# Minibinder changes at the surface of a Selenomonadaceae diphosphohydrolase domain

Target, a dATP/dGTP diphosphohydrolase N-terminal domain-containing protein from Selenomonadaceae: MDEKKNQEFPQDSENNEYRYISAAWLDEIAVGLTAGAVKHPGETWRTIPTDEHLARAMRHINLYRKGDRSEPHLINASMRMMMAFCTSRNEYGEGD

Starting binder, 81 residues in three helices: SLDKYSLDELREMLNDAMDDEMNVGHKYMAKRSGSSGSAASLYVSESESETLSEIERQLAEAAANEKRVAAAYKKKLREQQ

Predicted structure:
Amino acid sequence: MDEKKNQEFPQDSENNEYRYISAAWLDEIAVGLTAGAVKHPGETWRTIPTDEHLARAMRHINLYRKGDRSEPHLINASMRMMMAFCTSRNEYGEGD
Amino acid sequence: SLDKYSLDELREMLNDAMDDEMNVGHKYMAKRSGSSGSAASLYVSESESETLSEIERQLAEAAANEKRVAAAYKKKLREQQ
């Protein structure tokens, strides 16, 4: 019996740990959502098509790569990717 | 009047309003926390002298603008069904 595989597969699907996700990154995303979008019932961004969120995320990535630091592009791109994920679920009828 | 704008134009205006609101929100939380360090390393703010009260007003204005544009967009969307 080879026990090496057990040590190379540390995840148990029931024990997915949030500590693997950057807390600083989550805090920054929460800042953007708390300051504005959460104040609106129904979250208006949910009415925007997935591809529009993707286009905006791409714009932020490009501006960051060009050296633009006047806006927090990496965080705004991250927030847009989250929004695109949520709206893509709605387009497939799975919602939430 | 926002009635003159097409659905596509309103959608673009809404996207712009959302980005503006997110940017002011990040500025507000940075100012409120008093952080001068690593959290601000993602961008450079030119308005370091702004008071918390001024930023709070900007946030309210950005939120009101987003709400106004969102309402126009949703209305236009309903009209095209």
């Amino acid at each position: 019996m080879d026990e090496k595989k057990n040590q190379e597969f540390p995840q148990d699907s029931e024990n997915n740990e949030y500590r693997y996700i950057s807390a600083a990154w989550l805090d920054e995303i929460a800042v953007g959502l708390t300051a504005g979008a959460v104040k609106h019932p129904g979250e208006t961004w949910r009415t925007i098509p997935t591809d529009e969120h993707l286009a905006r995320a791409m714009r932020h990535i490009n501006l960051y790569r060009k050296g633009d630091r006047s806006e927090p592009h990496l965080i705004n791109a991250s927030m847009r990717m989250m929004m695109a994920f949520c709206t893509s679920r709605n387009e497939y009828g799975e919602g939430d | 009047s926002l009635d003159k704008y097409s659905l596509d134009e309103l959608r673009e205006m809404l996207n712009d309003a959302m980005d503006d609101e997110m940017n002011v929100g990040h500025k507000y939380m940075a100012k409120r926390s008093g952080s001068s360090g690593s959290a601000a390393s993602l961008y450079v703010s030119e308005s370091e002298s702004e008071t918390l009260s001024e930023i709070e007003r900007q946030l309210a204005e950005a939120a009101a603008n987003e709400k106004r544009v969102a309402a126009a967009y949703k209305k236009k969307l309903r009209e095209q069904q």

The target site is mostly helical. It includes a charged patch (Glu52, Arg56, Arg80), nonpolar side chains (Val31, Trp45, Ile48, Met79, Met83) and a loop from Arg69 to Pro72. Binder helix 1 runs across the site, helix 2 meets the loop, and helix 3 lies against the target's His40, Thr44 and Thr47.

All structures and binding effects are computed by a predictive model, not measured. Each mutant is built on and compared with the baseline, the best design so far. Changed residues are always the binder's.

## Helix 1 and its neighbours

Swap in Arg11 to His, Leu14 to Asp and Lys74 to Leu, and the binder is predicted to be far weaker. No reliable complex emerges. Leu14 ordinarily rests on the target's Thr44 and Ile48, where burying a carboxylate would plausibly be costly, though the changes cannot be separated.

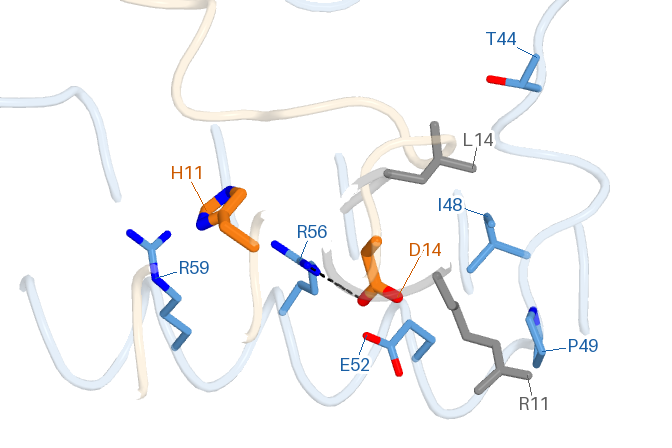
Leu14 to Asp and Arg11 to His near target Thr44, Ile48 and Glu52, with old side chains gray, new ones orange and target residues blue. Dashes in these pictures mark polar contacts in a single prediction; the description keeps to bonds found in a majority of the models.

For predicted binding, the combination of Asn15 to Gln, Met22 to Ala and Lys74 to Glu is beneficial. The longer Gln15 keeps the hydrogen bonds to the target's Glu52 and Arg80 and also reaches Ile48. Ala22 retains target Met79 while giving up Asn76, and Glu74 trades contact with target Thr47 for a hydrogen bond to Thr44. Elsewhere, binder Asp16 pairs with target Arg59, and binder Glu21 engages target Ala35 and Gly36. Credit cannot be divided, and all three changes enter the baseline.

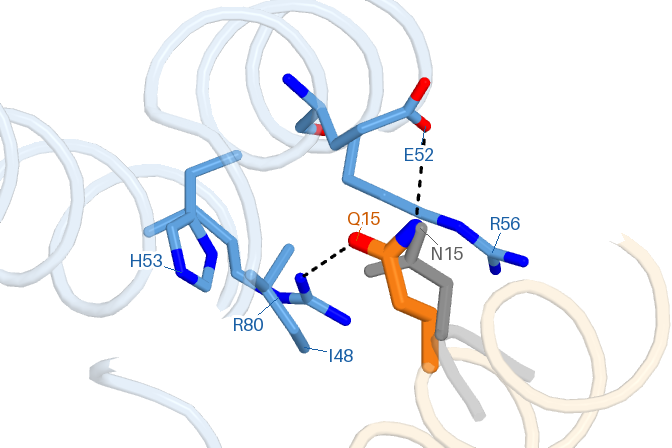
Asn15 to Gln among target Ile48, Glu52, Arg56 and Arg80.

Gly37 to Ser, Ser38 to Pro and Ser47 to Ala are together predicted to make essentially no difference. These positions, in and just before helix 2, have no persistent target contact before or after, which probably explains it. The baseline stays.

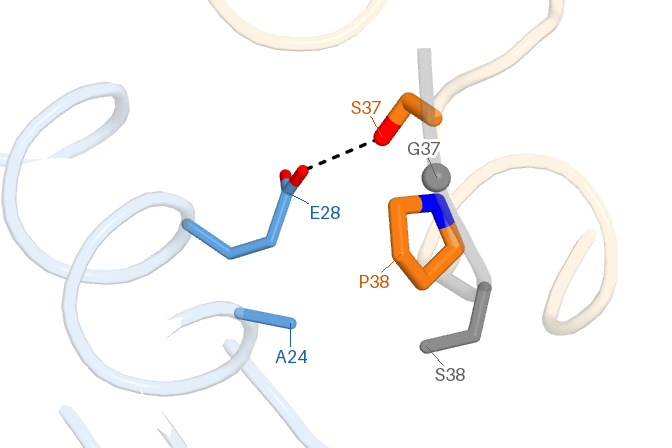
Ser38 to Pro and Gly37 to Ser with target Ala24 and Glu28.

The sequence containing Gln15 to Ser, Asp16 to Glu and Val44 to Trp is predicted to bind much more loosely. The model cannot place it with confidence. Ser shortens a well-connected side chain, and Trp adds bulk where the binder's backbone hydrogen-bonds to that of target Arg69. Either could contribute.

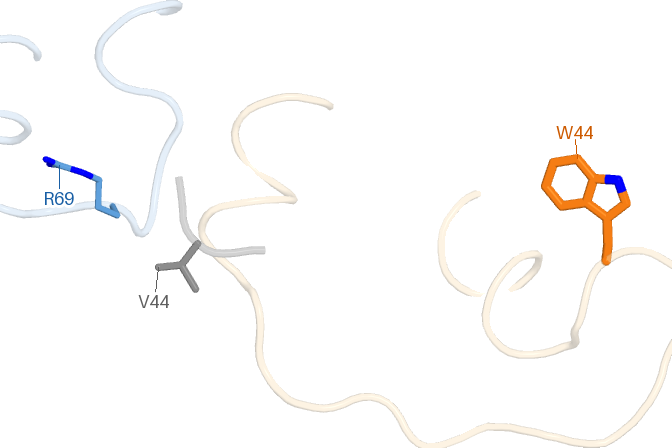
Val44 to Trp near target Arg69, laid onto the earlier design's pose.

## The middle of helix 1 and the charged patch

With Asn23 to Ile, His26 to Ser and Leu77 to Ser, predicted binding deteriorates sharply. No dependable pose remains. Ile cannot reproduce the hydrogen bonds from Asn23 to the target's Glu71 and Asn76, and Ser is probably too small to cover target Val31, Pro72 and Ile75 as His26 does. Leu77 only grazes the target.

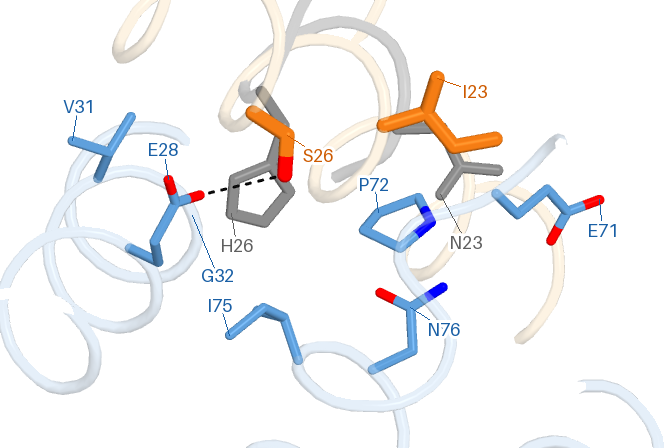
His26 to Ser and Asn23 to Ile beside target Val31, Glu71, Pro72 and Asn76.

Introduce Asp16 to Trp, His26 to Trp and Tyr73 to Leu, and the modelled binder becomes much weaker. Its placement is uncertain. Trp16 cannot form the salt bridges to target Arg56 and Arg59, Trp26 may crowd its site, and Leu73 lacks a hydroxyl for the backbone of target Thr47.

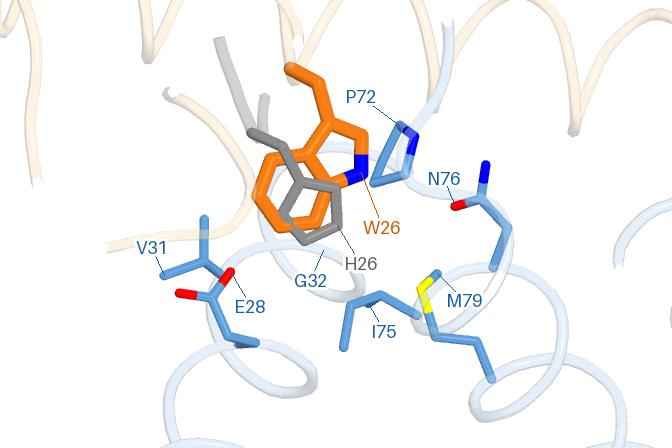
His26 to Trp among target Glu28, Val31, Pro72 and Ile75.

The set Arg11 to Lys, Gln15 to Ser and Leu42 to Gln is harmful to computed binding. Lys11 gains a salt bridge to target Glu52, and Ser15 keeps the hydrogen bonds to Glu52 and Arg80 but no longer reaches Ile48. Position 42 remains marginal, while binder Glu21 loses target Ala35 and Gly36. The lost packing may outweigh the new charge pair.

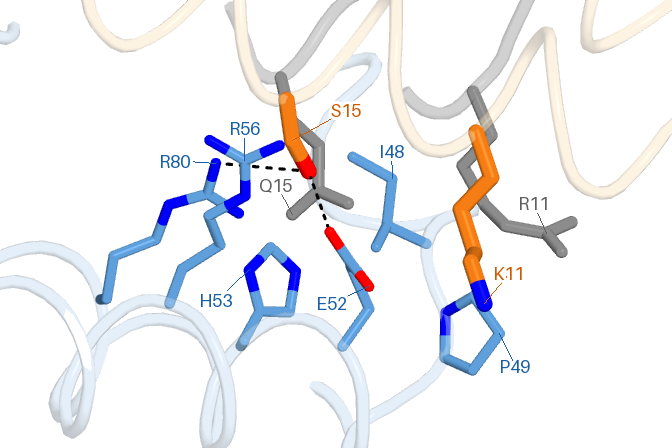
Gln15 to Ser and Arg11 to Lys near target Ile48, Glu52 and Arg80.

For Asp16 to Trp, His26 to Phe and Val44 to Gln, the prediction is far worse binding. No convincing complex forms. The mutant removes the acid facing the target's arginines, exchanges a polar ring for a nonpolar one and alters the residue beside target Arg69, leaving the cause unresolved.

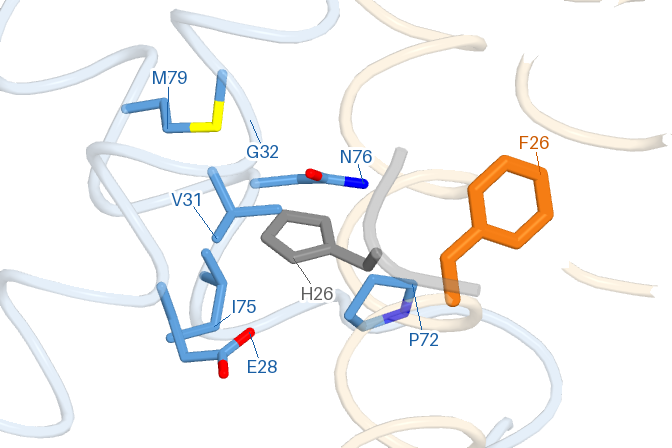
His26 to Phe near target Val31, Pro72 and Ile75, laid onto the earlier design's pose.

The mutant carrying Glu12 to Gln, Glu21 to Ile and Asn23 to His is expected to bind more loosely. Gln12 relieves a like-charge approach to target Glu52 but replaces the Arg56 salt bridge with hydrogen bonding. Ile21 keeps target Ala35 and loses Gly36. His23 bonds to the backbone of target Ser70 instead of to Glu71 and Asn76, suggesting that the original amide suits this spot better.

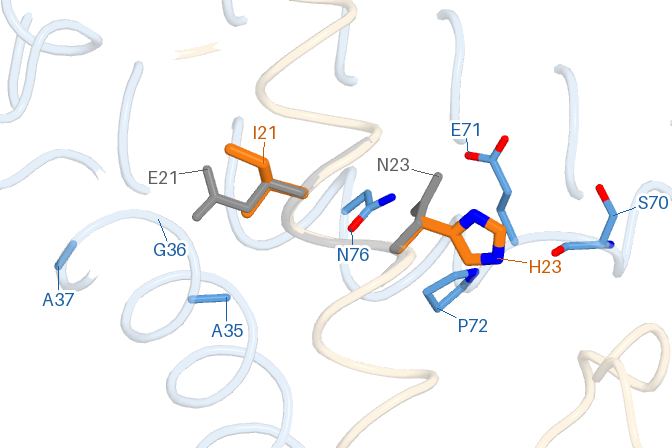
Asn23 to His and Glu21 to Ile with target Ala35, Gly36, Ser70, Glu71 and Asn76.

## Nonpolar contacts and helix 3

Under Met29 to Tyr, Glu46 to Leu and Tyr73 to Gln, modelled binding falls steeply. The pose is unreliable. A rigid ring may fit against target Val31 less readily than flexible Met29, and Gln73 removes the ring lying on target Thr44. Glu46 has no lasting target contact.

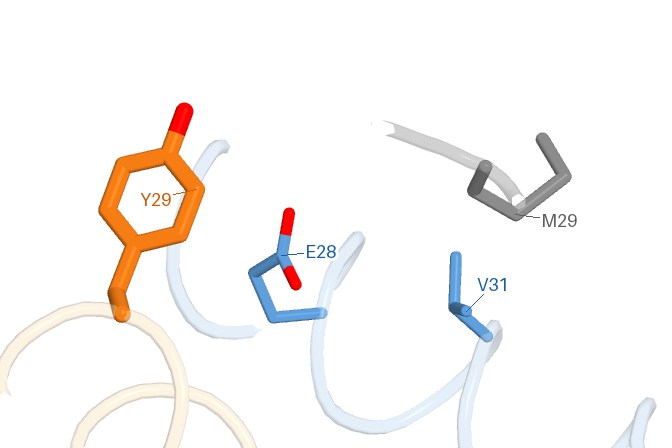
Met29 to Tyr near target Glu28 and Val31, laid onto the earlier design's pose.

Swap in Met18 to Leu, Ala22 to Leu and Tyr43 to His, and predicted binding weakens. Branched Leu18 touches target Arg80 instead of Trp45 and Met83, and His43 lets go of the target loop. Leu22 regains target Asn76, but binder Glu21 loses Ala35 and Gly36 of the target. Reduced nonpolar packing is a likely cause.

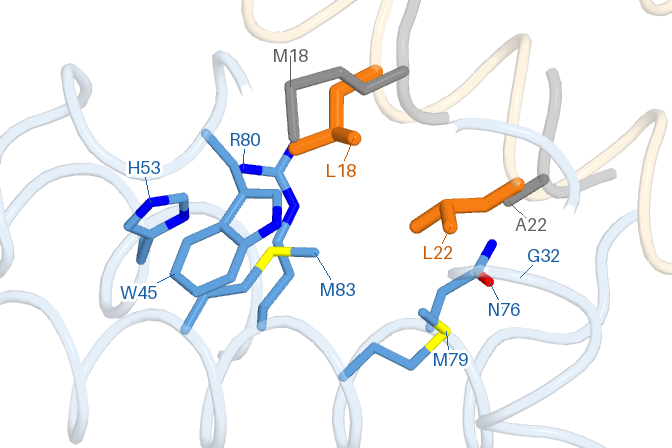
Met18 to Leu and Ala22 to Leu among target Trp45, Asn76, Met79, Arg80 and Met83.

Together, Leu14 to Ile, Gln15 to Ile and Glu21 to Pro are very harmful to predicted binding. The model finds no settled arrangement. Ile15 has no side-chain group to hydrogen-bond with target Glu52 or Arg80, Ile14 reshapes the contact with target Ile48, and a mid-helix proline may distort helix 1.

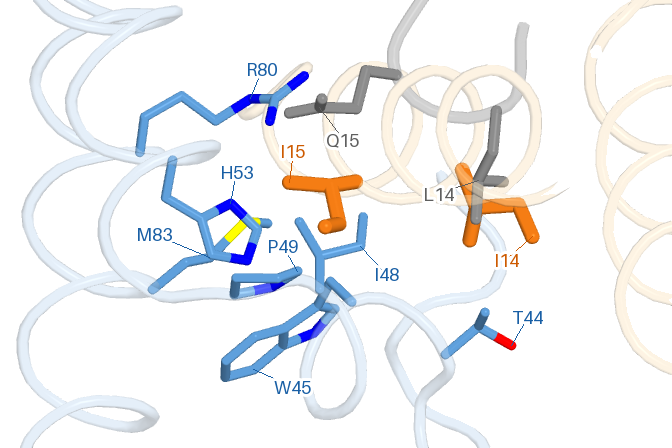
Gln15 to Ile and Leu14 to Ile near target Thr44, Ile48 and Arg80, laid onto the earlier design's pose.

The computed verdict on Glu12 to Ile, Glu46 to Asp and Tyr73 to Asp is much weaker binding. Again the pose is uncertain. Ile12 forfeits the charge that pairs with target Arg56, and Asp73 is probably too short to match the tyrosine's contacts with target Thr44 and Thr47.

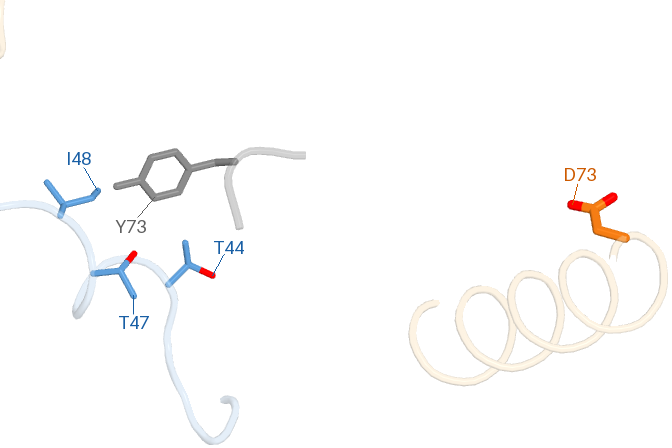
Tyr73 to Asp near target Thr44, Thr47 and Ile48, laid onto the earlier design's pose.

## Helix 2 and the flanks of the site

The sequence with Gln15 to Arg, Leu42 to Tyr and Val44 to Asp is modelled as binding far more loosely. It has no well-defined position on the target. Arg15 would bring positive charge close to target Arg56 and Arg80, while the other changes add bulk and charge beside the target loop.

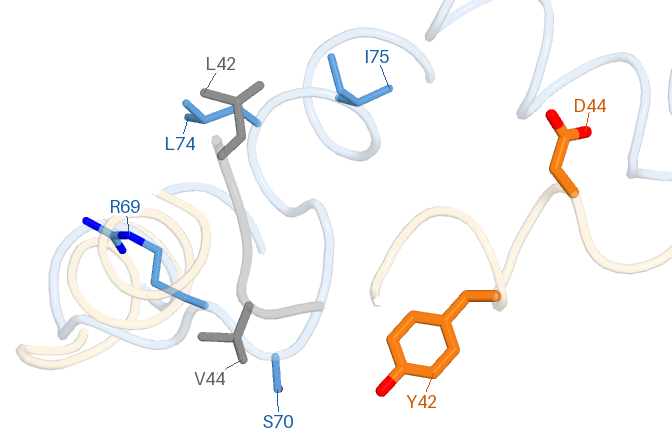
Leu42 to Tyr and Val44 to Asp near target Arg69, Ser70 and Ile75, laid onto the earlier design's pose.

With Arg11 to Phe, Glu12 to Asp and Val44 to Asp, expected binding drops heavily. No trustworthy complex is obtained. Phe11 removes the positive charge near target Glu52, and the shorter Asp12 may reach target Arg56 poorly. Val44 bonds through its backbone, so the contacts do not show how replacing it might matter.

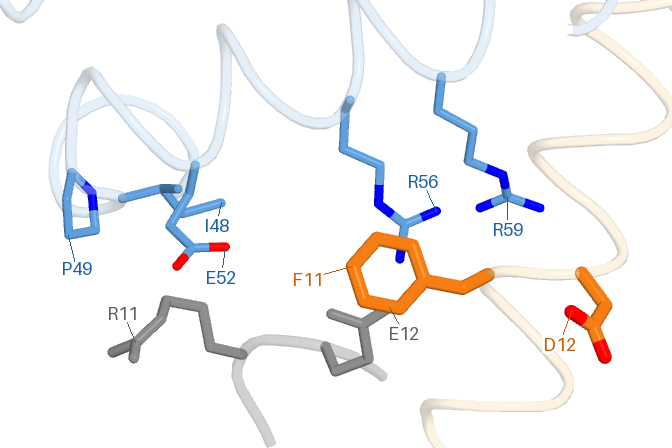
Arg11 to Phe and Glu12 to Asp near target Glu52, Arg56 and Arg59, laid onto the earlier design's pose.

Introduce His26 to Phe, Ser38 to Pro and Leu42 to Val, and the binder is predicted to be stronger. Phe26 gives up the hydrogen bond to target Glu28 but keeps the histidine's packing and adds Gly32. Pro38 now touches target Glu28, and Val42 settles on target Ser70, Glu71 and Pro72, where Leu42 was only peripheral. Binder Ala22 and Ala39 gain target Gly32 and Pro72, respectively.

Phe26 and Pro38 each appeared earlier without benefit, so their value may depend on their companions, and the earlier collapse with Phe26 more likely involved Trp16 or Gln44. All three changes join the baseline.

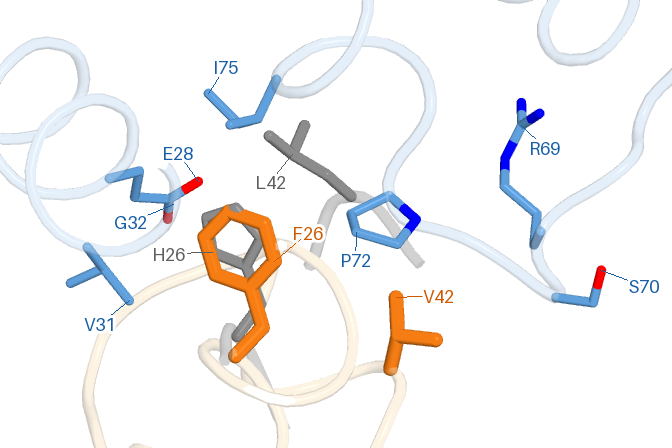
His26 to Phe and Leu42 to Val among target Val31, Gly32, Ser70, Pro72 and Ile75.

Asp16 to Glu, Glu66 to Asp and Tyr73 to Val are jointly detrimental to predicted binding. Glu16 preserves the salt bridge to target Arg56, and Asp66 gains a hydrogen bond to target His40. Val73 touches target Thr44 but cannot bond to the Thr47 backbone. Binder Glu12 loses target Arg59, and binder Asp8 approaches the like-charged target Glu52. These shifts may outweigh the gain, and the baseline stays.

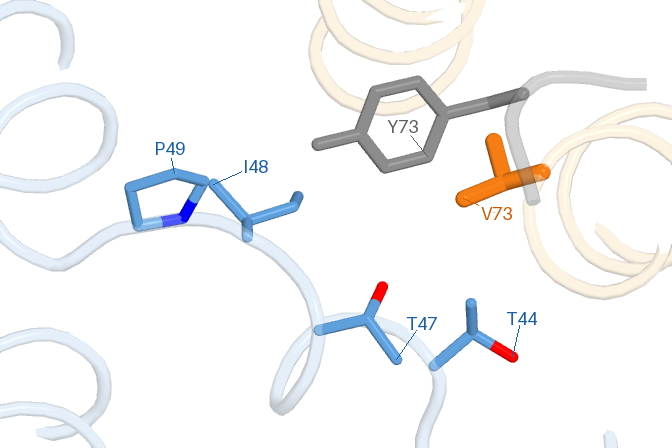
Tyr73 to Val beside target Thr44, Thr47 and Ile48.

## The resulting interface

The best design carries Gln15, Ala22, Phe26, Pro38, Val42 and Glu74. It has a confidently modelled interface and is predicted to bind far better than the start.

Its sequence: SLDKYSLDELREMLQDAMDDEANVGFKYMAKRSGSSGPAASVYVSESESETLSEIERQLAEAAANEKRVAAAYEKKLREQQ

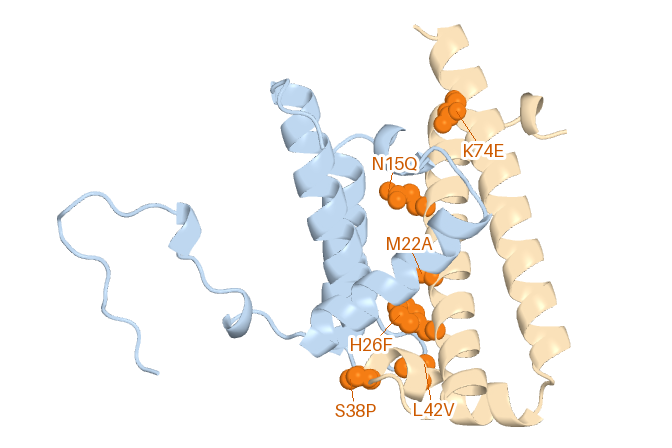
The final complex, with the target pale blue, the binder pale orange and side chains that differ from the start as orange spheres.

Because changes came in groups, preferences at single positions are inferences. At the charged patch, the predictions favor acids at binder positions 12, 16 and 19 facing target Arg56, Arg59 and Arg80, and a basic residue at 11 facing target Glu52. They favor amides at 15 and 23, with Gln15 spanning target Ile48 and Arg80, and Asn23 bonding to target Glu71 and Asn76.

For packing, they favor Leu14 on target Ile48, Met18 on target Trp45 and Met83, a small residue at 22, and Phe26 between target Val31 and Pro72. Compact Pro38 and Val42, along with Tyr43, fit helix 2 against the target, while Tyr73 ties helix 3 to the backbone of target Thr47.

The predictions argue against charge at 14, nonpolar replacements for the acids and amides above, and proline within helix 1. Every mutant that replaces Val44 or Tyr73 is also predicted to bind worse, so both are best retained.